Nanobody design against the allergen Asp f 15

The target was Asp f 15, a fungal allergen. The site on it consisted mostly of loops, with a short stretch of helix.

Target sequence: MLSSLLTILTLSSSTLSMPLASPQAAASQTISVSYDERYDQGTSSLTTVSCSDGTNGLITQGYSNFESLPNFPLIGGAPTVEDWNSPNCGKCYQLHYQNGKVNKTINVLAVDSAVGSFNLGLQALNQLTGGNAQQLGRVDATYTEVEASECGI

Starting nanobody sequence: QVQLQESGGGLVQAGGSLRLSCAASEHIFSNYNMGWFRQAPGKEREFVAAISRTGKYTYYADSVKGRFTISRDNAKRTQYLQMSSLKPEDTAVYYCAAFREGRFSGYTSGYDYWGQGTQVTVSS

Every structure and every effect on binding described here was computed, not measured. Residues are numbered sequentially along each chain, without an antibody scheme. Each step mutated the template, meaning the best binder so far.

1. The mutation p.Phe104Tyr added a hydroxyl in CDR3. The contacts of Phe104 were unknown, since the starting nanobody could not be placed reliably on the target. For this mutation, the model expected binding to rise, and it entered the template. Tyr104 lay against target Thr47, Asp53 and Ile59, a partly polar patch that may have suited it better than phenylalanine.

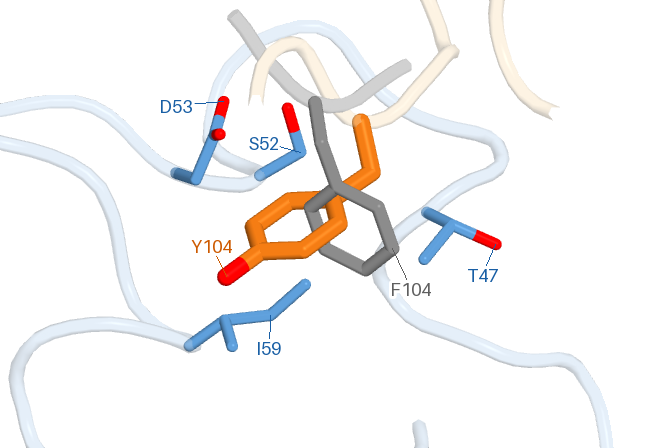
Binder p.Phe104Tyr, with the old side chain gray, the new one orange, and target Thr47, Ser52, Asp53 and Ile59 blue. The close-ups each come from a single predicted structure, whose polar contacts are dashed; the discussion ignores those that don't recur across predictions.

2. Next came p.Thr58Asp/p.Tyr104Gly/p.Ser105Gly. In CDR2, Thr58 had a backbone hydrogen bond to target Asn85. Tyr104 packed as just described, while Ser105 bonded to target Asp53 through backbone and side chain and touched target Trp84. With these mutations, the binder appeared in the prediction to bind more tightly, and all were kept. Asp58 and Gly105 retained the backbone bonds, Gly104 only grazed the target, and binder Tyr57 lost a hydrogen bond to target Glu82. The glycines may have let CDR3 settle more comfortably, though this step could not assign credit.

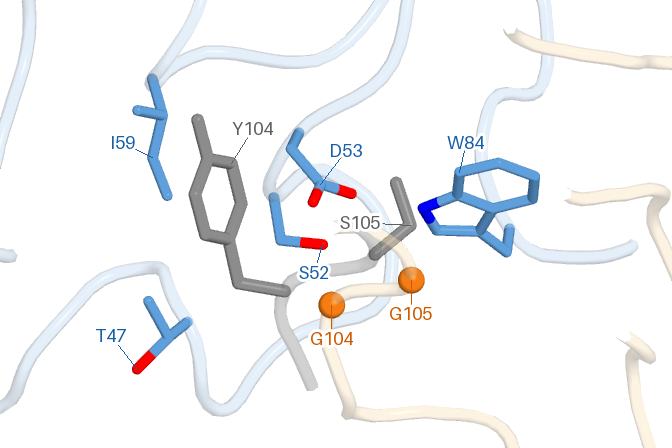
Binder p.Tyr104Gly/p.Ser105Gly with target Thr47, Ser52, Asp53, Ile59 and Trp84.

3. The mutation p.Gly102Ser replaced a CDR3 glycine that was hydrogen-bonded, backbone to backbone, with target Val49. Once it was introduced, the nanobody became a weaker predicted binder, and the template stood. Ser102 kept that bond, but neighbouring Glu101 lost its hold on target Trp84, switched to a backbone bond with target Ser50 and reached target Ser113. That rearrangement was a plausible cost.

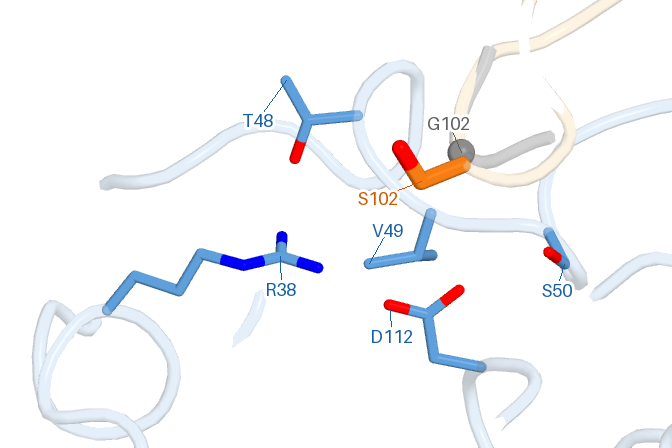
Binder p.Gly102Ser near target Val49, Ser50 and Asp112.

4. This variant carried p.Lys56Arg/p.Tyr107Lys. Lys56 in CDR2 had formed a salt bridge with target Glu82, and Tyr107 in CDR3 had rested on target Thr47 and Asp53. The computed verdict was destabilizing for binding, so neither was kept. Arg56 preserved the bridge and binder Tyr57 regained its bond to Glu82, but Lys107 hardly reached Asp53 and binder Glu101 stopped packing against target Trp84. Lost packing may have outweighed the added bond.

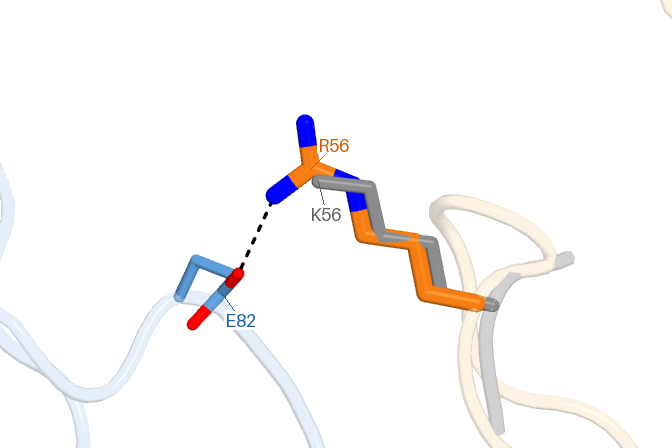
Binder p.Lys56Arg beside target Glu82.

5. In CDR2, p.Tyr59Val replaced a ring that lay against target Gly54 and Trp84. In this model, it appeared to leave the nanobody far worse at binding, and it was dropped. Val59 touched the same residues, and binder Tyr57 gained a bond to target Glu82, so the contacts did not explain the loss. A small branched side chain perhaps covered the tryptophan less well.

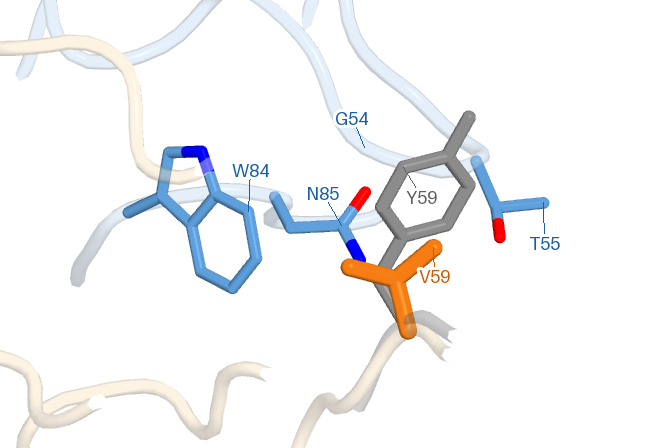
Binder p.Tyr59Val with target Gly54, Thr55, Trp84 and Asn85.

6. The pair p.Gly102Leu/p.Gly106Asn altered CDR3 glycines whose backbones bonded to target Val49 and Asp53, respectively. The model expected binding to fall sharply, and the template was unchanged. No reliable placement remained from which to read contacts. Leucine may have fitted poorly, or position 106 may have needed a backbone shape that favors glycine.

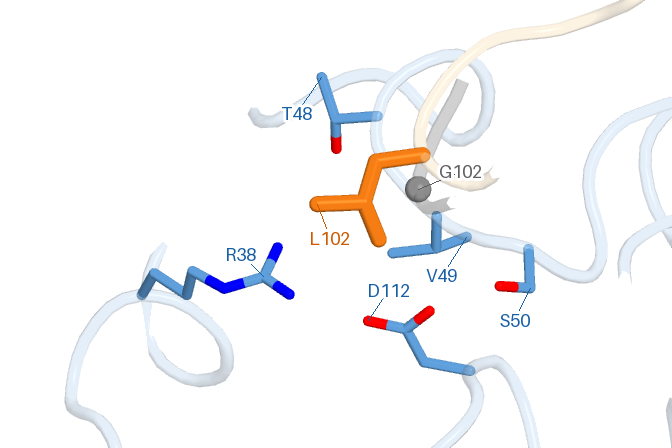
Binder p.Gly102Leu near target Val49, Ser50 and Asp112.

7. The mutation p.Tyr59His put a smaller, more polar ring where tyrosine met target Gly54 and Trp84. With it, the modelled binder appeared to bind less tightly, so Tyr59 stayed. His59 kept those neighbours, while binder Glu101 lost its packing against Trp84. The penalty was milder than with valine, suggesting that a flat ring partly substituted for tyrosine.

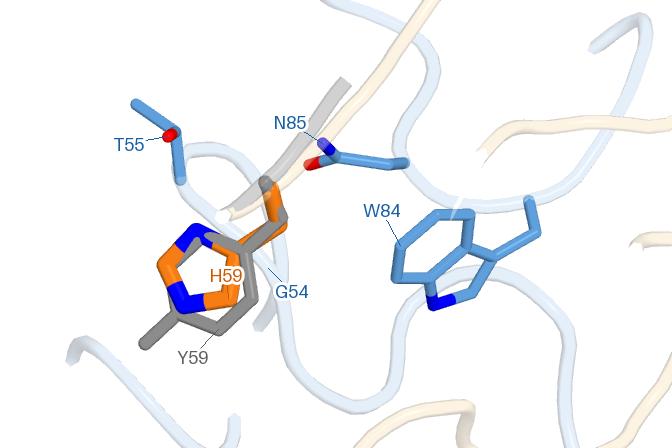
Binder p.Tyr59His with target Gly54, Thr55, Trp84 and Asn85.

8. The pair p.Tyr57Ser/p.Tyr107Val removed two aromatic rings. Tyr57 in CDR2 had covered target Asp83, Asn85, Ser86 and Pro87, and Tyr107 had touched target Thr47 and Asp53. Once both were introduced, the nanobody became a tighter predicted binder and the new template. Ser57 sat against Asn85 and hydrogen-bonded to its backbone, Val107 only brushed Asp53, and binder Arg53 gained a backbone bond to target Asp83. Less bulk may have let CDR2 approach more closely, although neither mutation was tested alone.

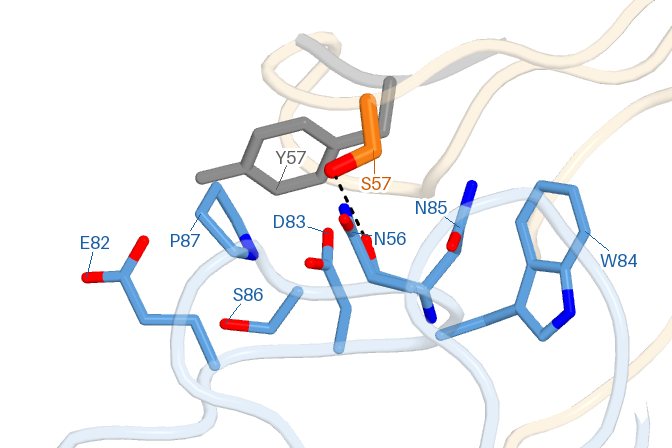
Binder p.Tyr57Ser beside the target loop from Glu82 to Pro87.

9. This variant combined p.Thr54Arg/p.Phe99Tyr/p.Gly106Ser. Thr54 in CDR2 had packed against target Asp83 and bonded to it through backbone and hydroxyl. In CDR3, Phe99 had touched target Trp84, and the Gly106 backbone had bonded to target Asp53. The predicted verdict was strongly destabilizing for binding, and the set was discarded. The binder could no longer be placed with confidence. Loss of the threonine hydroxyl, crowding near Trp84 or strain at position 106 could each have contributed.

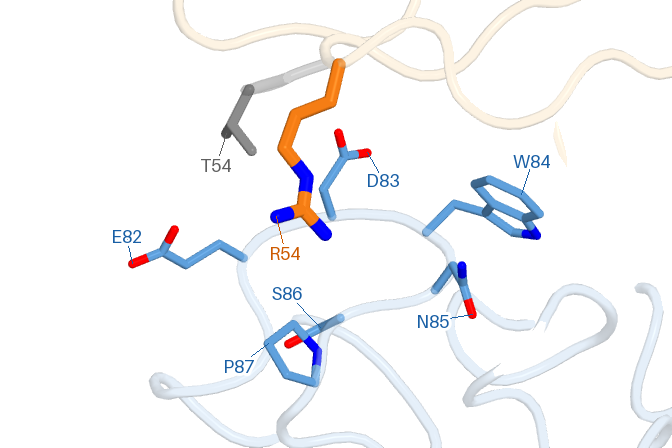
Binder p.Thr54Arg with target Glu82, Asp83, Trp84 and Asn85.

10. The mutation p.Gly105Ser restored the original serine where glycine had a backbone bond to target Asp53. In this model, it appeared to leave the nanobody much worse at binding, and Gly105 remained. Ser105 kept that bond, added a side-chain bond to Asp53 and touched target Trp84. These gains did not explain the result; the loop may have paid for them in backbone strain.

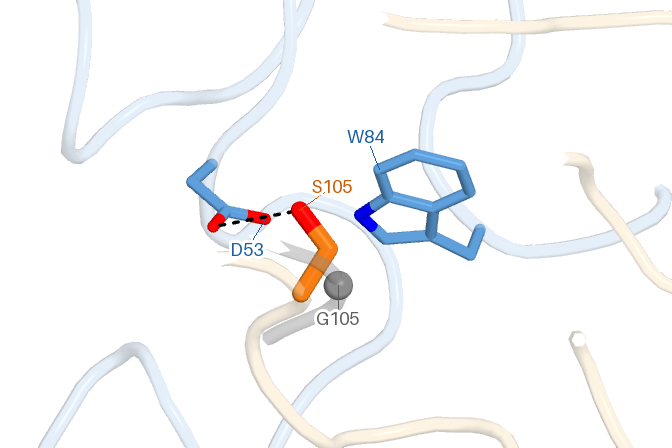
Binder p.Gly105Ser with target Asp53 and Trp84.

11. Next was p.Glu101Asp/p.Gly104Tyr. Glu101 had hydrogen-bonded to target Ser50 and the Trp84 backbone, and packed against Trp84 and the like-charged Asp83. Gly104 had skimmed target Thr47, Ser52 and Asp53. For this pair, the model expected binding to fall steeply, and the template stood. Asp101 lost the Ser50 bond and Trp84 packing, Tyr104 lay on Thr47 and Asp53, and binder Asn33 met Trp84. Either the shorter acid or the loss of glycine's flexibility could have been responsible.

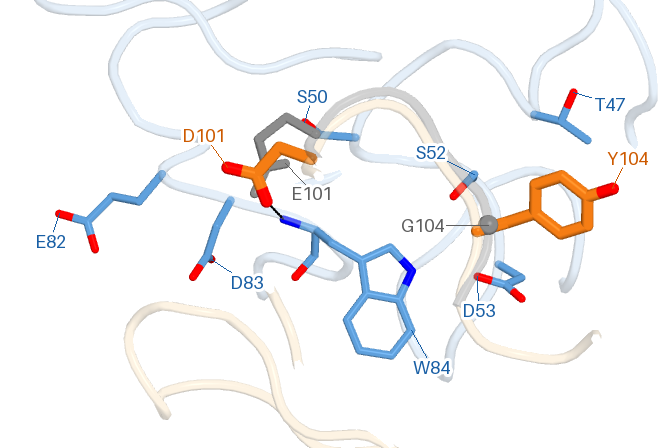
Binder p.Glu101Asp/p.Gly104Tyr with target Thr47, Ser50, Asp53, Asp83 and Trp84.

12. The mutation p.Gly102Gln changed a glycine that by now made only glancing contact with target Thr47 through Ser50. With it, the binder appeared in the computation to bind more tightly, and it joined the template. Gln102 packed against target Val49 and Asp112, hydrogen-bonded to Asp112 and made a backbone bond to target Ser50. Glutamine probably offered both the reach that serine lacked and the polar tip that leucine lacked.

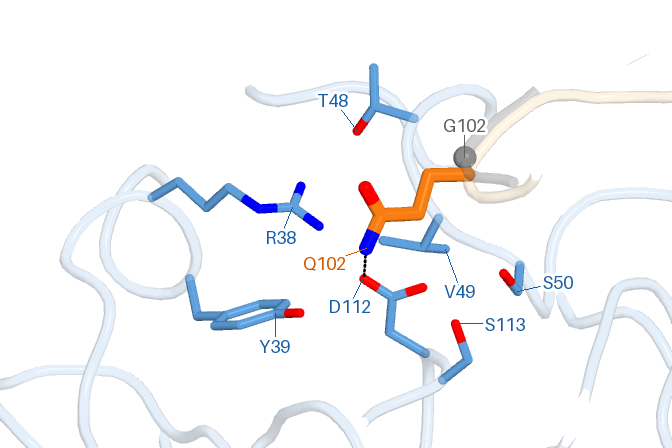
Binder p.Gly102Gln near target Val49, Ser50, Asp112 and Ser113.

13. The pair p.Gly105Ser/p.Val107Tyr restored two starting residues near target Asp53, which Gly105 had held through its backbone and Val107 had scarcely touched. Once they were introduced, the nanobody became a far weaker predicted binder, and both were rejected. No dependable bound structure emerged. Step 10 made the serine the likelier cause.

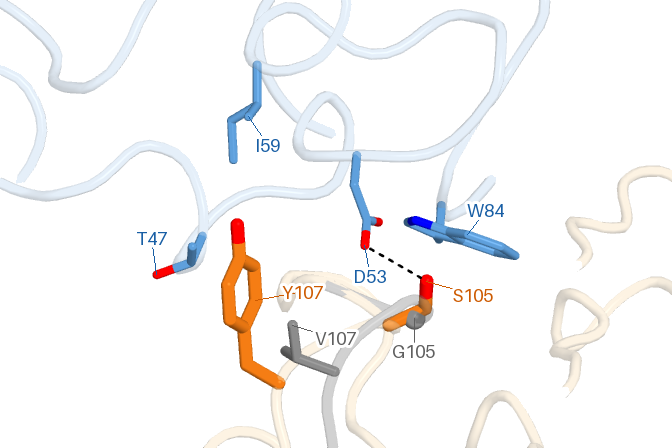
Binder p.Gly105Ser/p.Val107Tyr with target Thr47, Asp53, Ile59 and Trp84.

14. This variant carried p.Gly105Ser alone, again replacing the glycine bonded to target Asp53. The computed verdict was severely destabilizing for binding, and the template stayed. The binder's placement was again uncertain, so serine sufficed for that loss without Tyr107. This supported the inference that this version of CDR3 needed glycine's backbone freedom there.

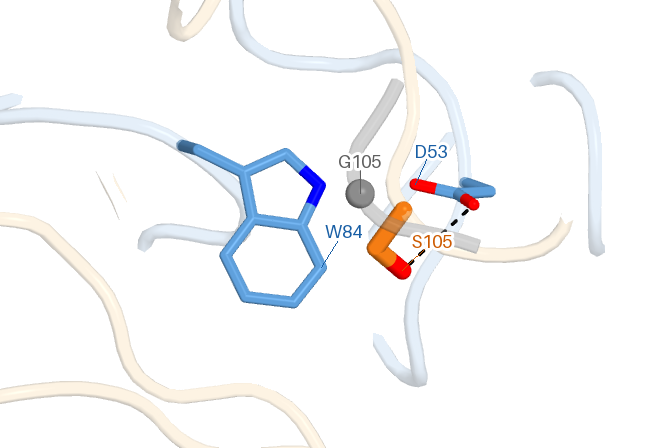
Binder p.Gly105Ser beside target Asp53 and Trp84.

15. The mutation p.Glu101Asp shortened the acid that bonded to target Ser50 and the Trp84 backbone and lay against target Asp83 and Trp84. In this model, it appeared to leave the nanobody about as good at binding, and Glu101 was retained. Asp101 lost the Ser50 bond and Trp84 packing, but its charge no longer sat close to that of Asp83, and binder Asn33 gained contact with Trp84. These effects may have cancelled. The result pointed to Tyr104 as the main cost in step 11, although the templates differed.

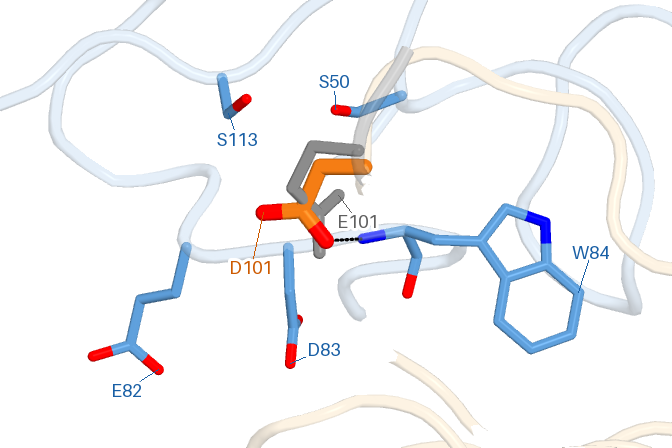
Binder p.Glu101Asp with target Ser50, Asp83 and Trp84.

The best design was the template from step 12, predicted to bind far better than the starting nanobody and with a confidently modelled interface. Relative to the start, it carried p.Tyr57Ser/p.Thr58Asp/p.Gly102Gln/p.Phe104Gly/p.Ser105Gly/p.Tyr107Val.

Final sequence: QVQLQESGGGLVQAGGSLRLSCAASEHIFSNYNMGWFRQAPGKEREFVAAISRTGKSDYYADSVKGRFTISRDNAKRTQYLQMSSLKPEDTAVYYCAAFREQRGGGVTSGYDYWGQGTQVTVSS

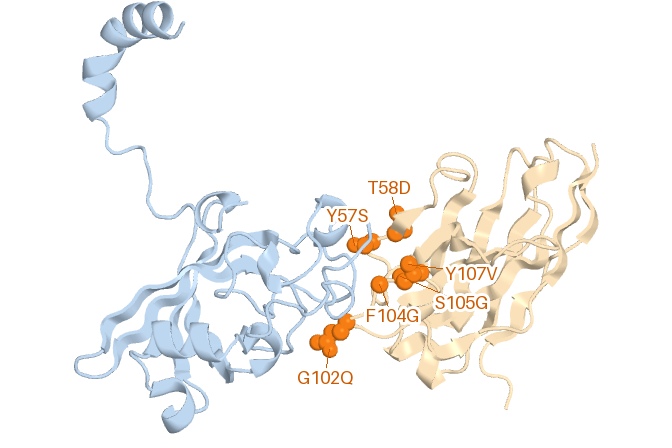
The final complex, with the target pale blue, the binder pale orange and side chains that differ from the start as orange spheres.

The predictions favored a binder that surrounded target Trp84 and offered hydrogen bonds to the nearby acidic residues. Binder Ala50, Ser52, Tyr59, Phe99 and Glu101 enclosed the tryptophan, with tyrosine preferred over histidine or valine at 59 and either acid tolerated at 101. Binder Ser52, Arg53 and Thr54 bonded to target Asp83, Lys56 paired with target Glu82, and the small, polar Ser57 met target Asn85. Several of these roles rested on modelled contacts rather than isolated mutations.

In CDR3, the predictions favored a long polar side chain at 102, reaching target Asp112, and glycines at 104 to 106. There the backbone carried the interface, with binder Arg103 bonding to target Ser52, and Gly105 and Gly106 to target Asp53. The clearest things to avoid were serine at 105, despite its extra contacts, valine at 59 and, less severely, histidine at 59 and serine at 102. Replacing binder Thr54, Phe99, Gly104 or Gly106 also looked risky, though that evidence came only from combined mutations.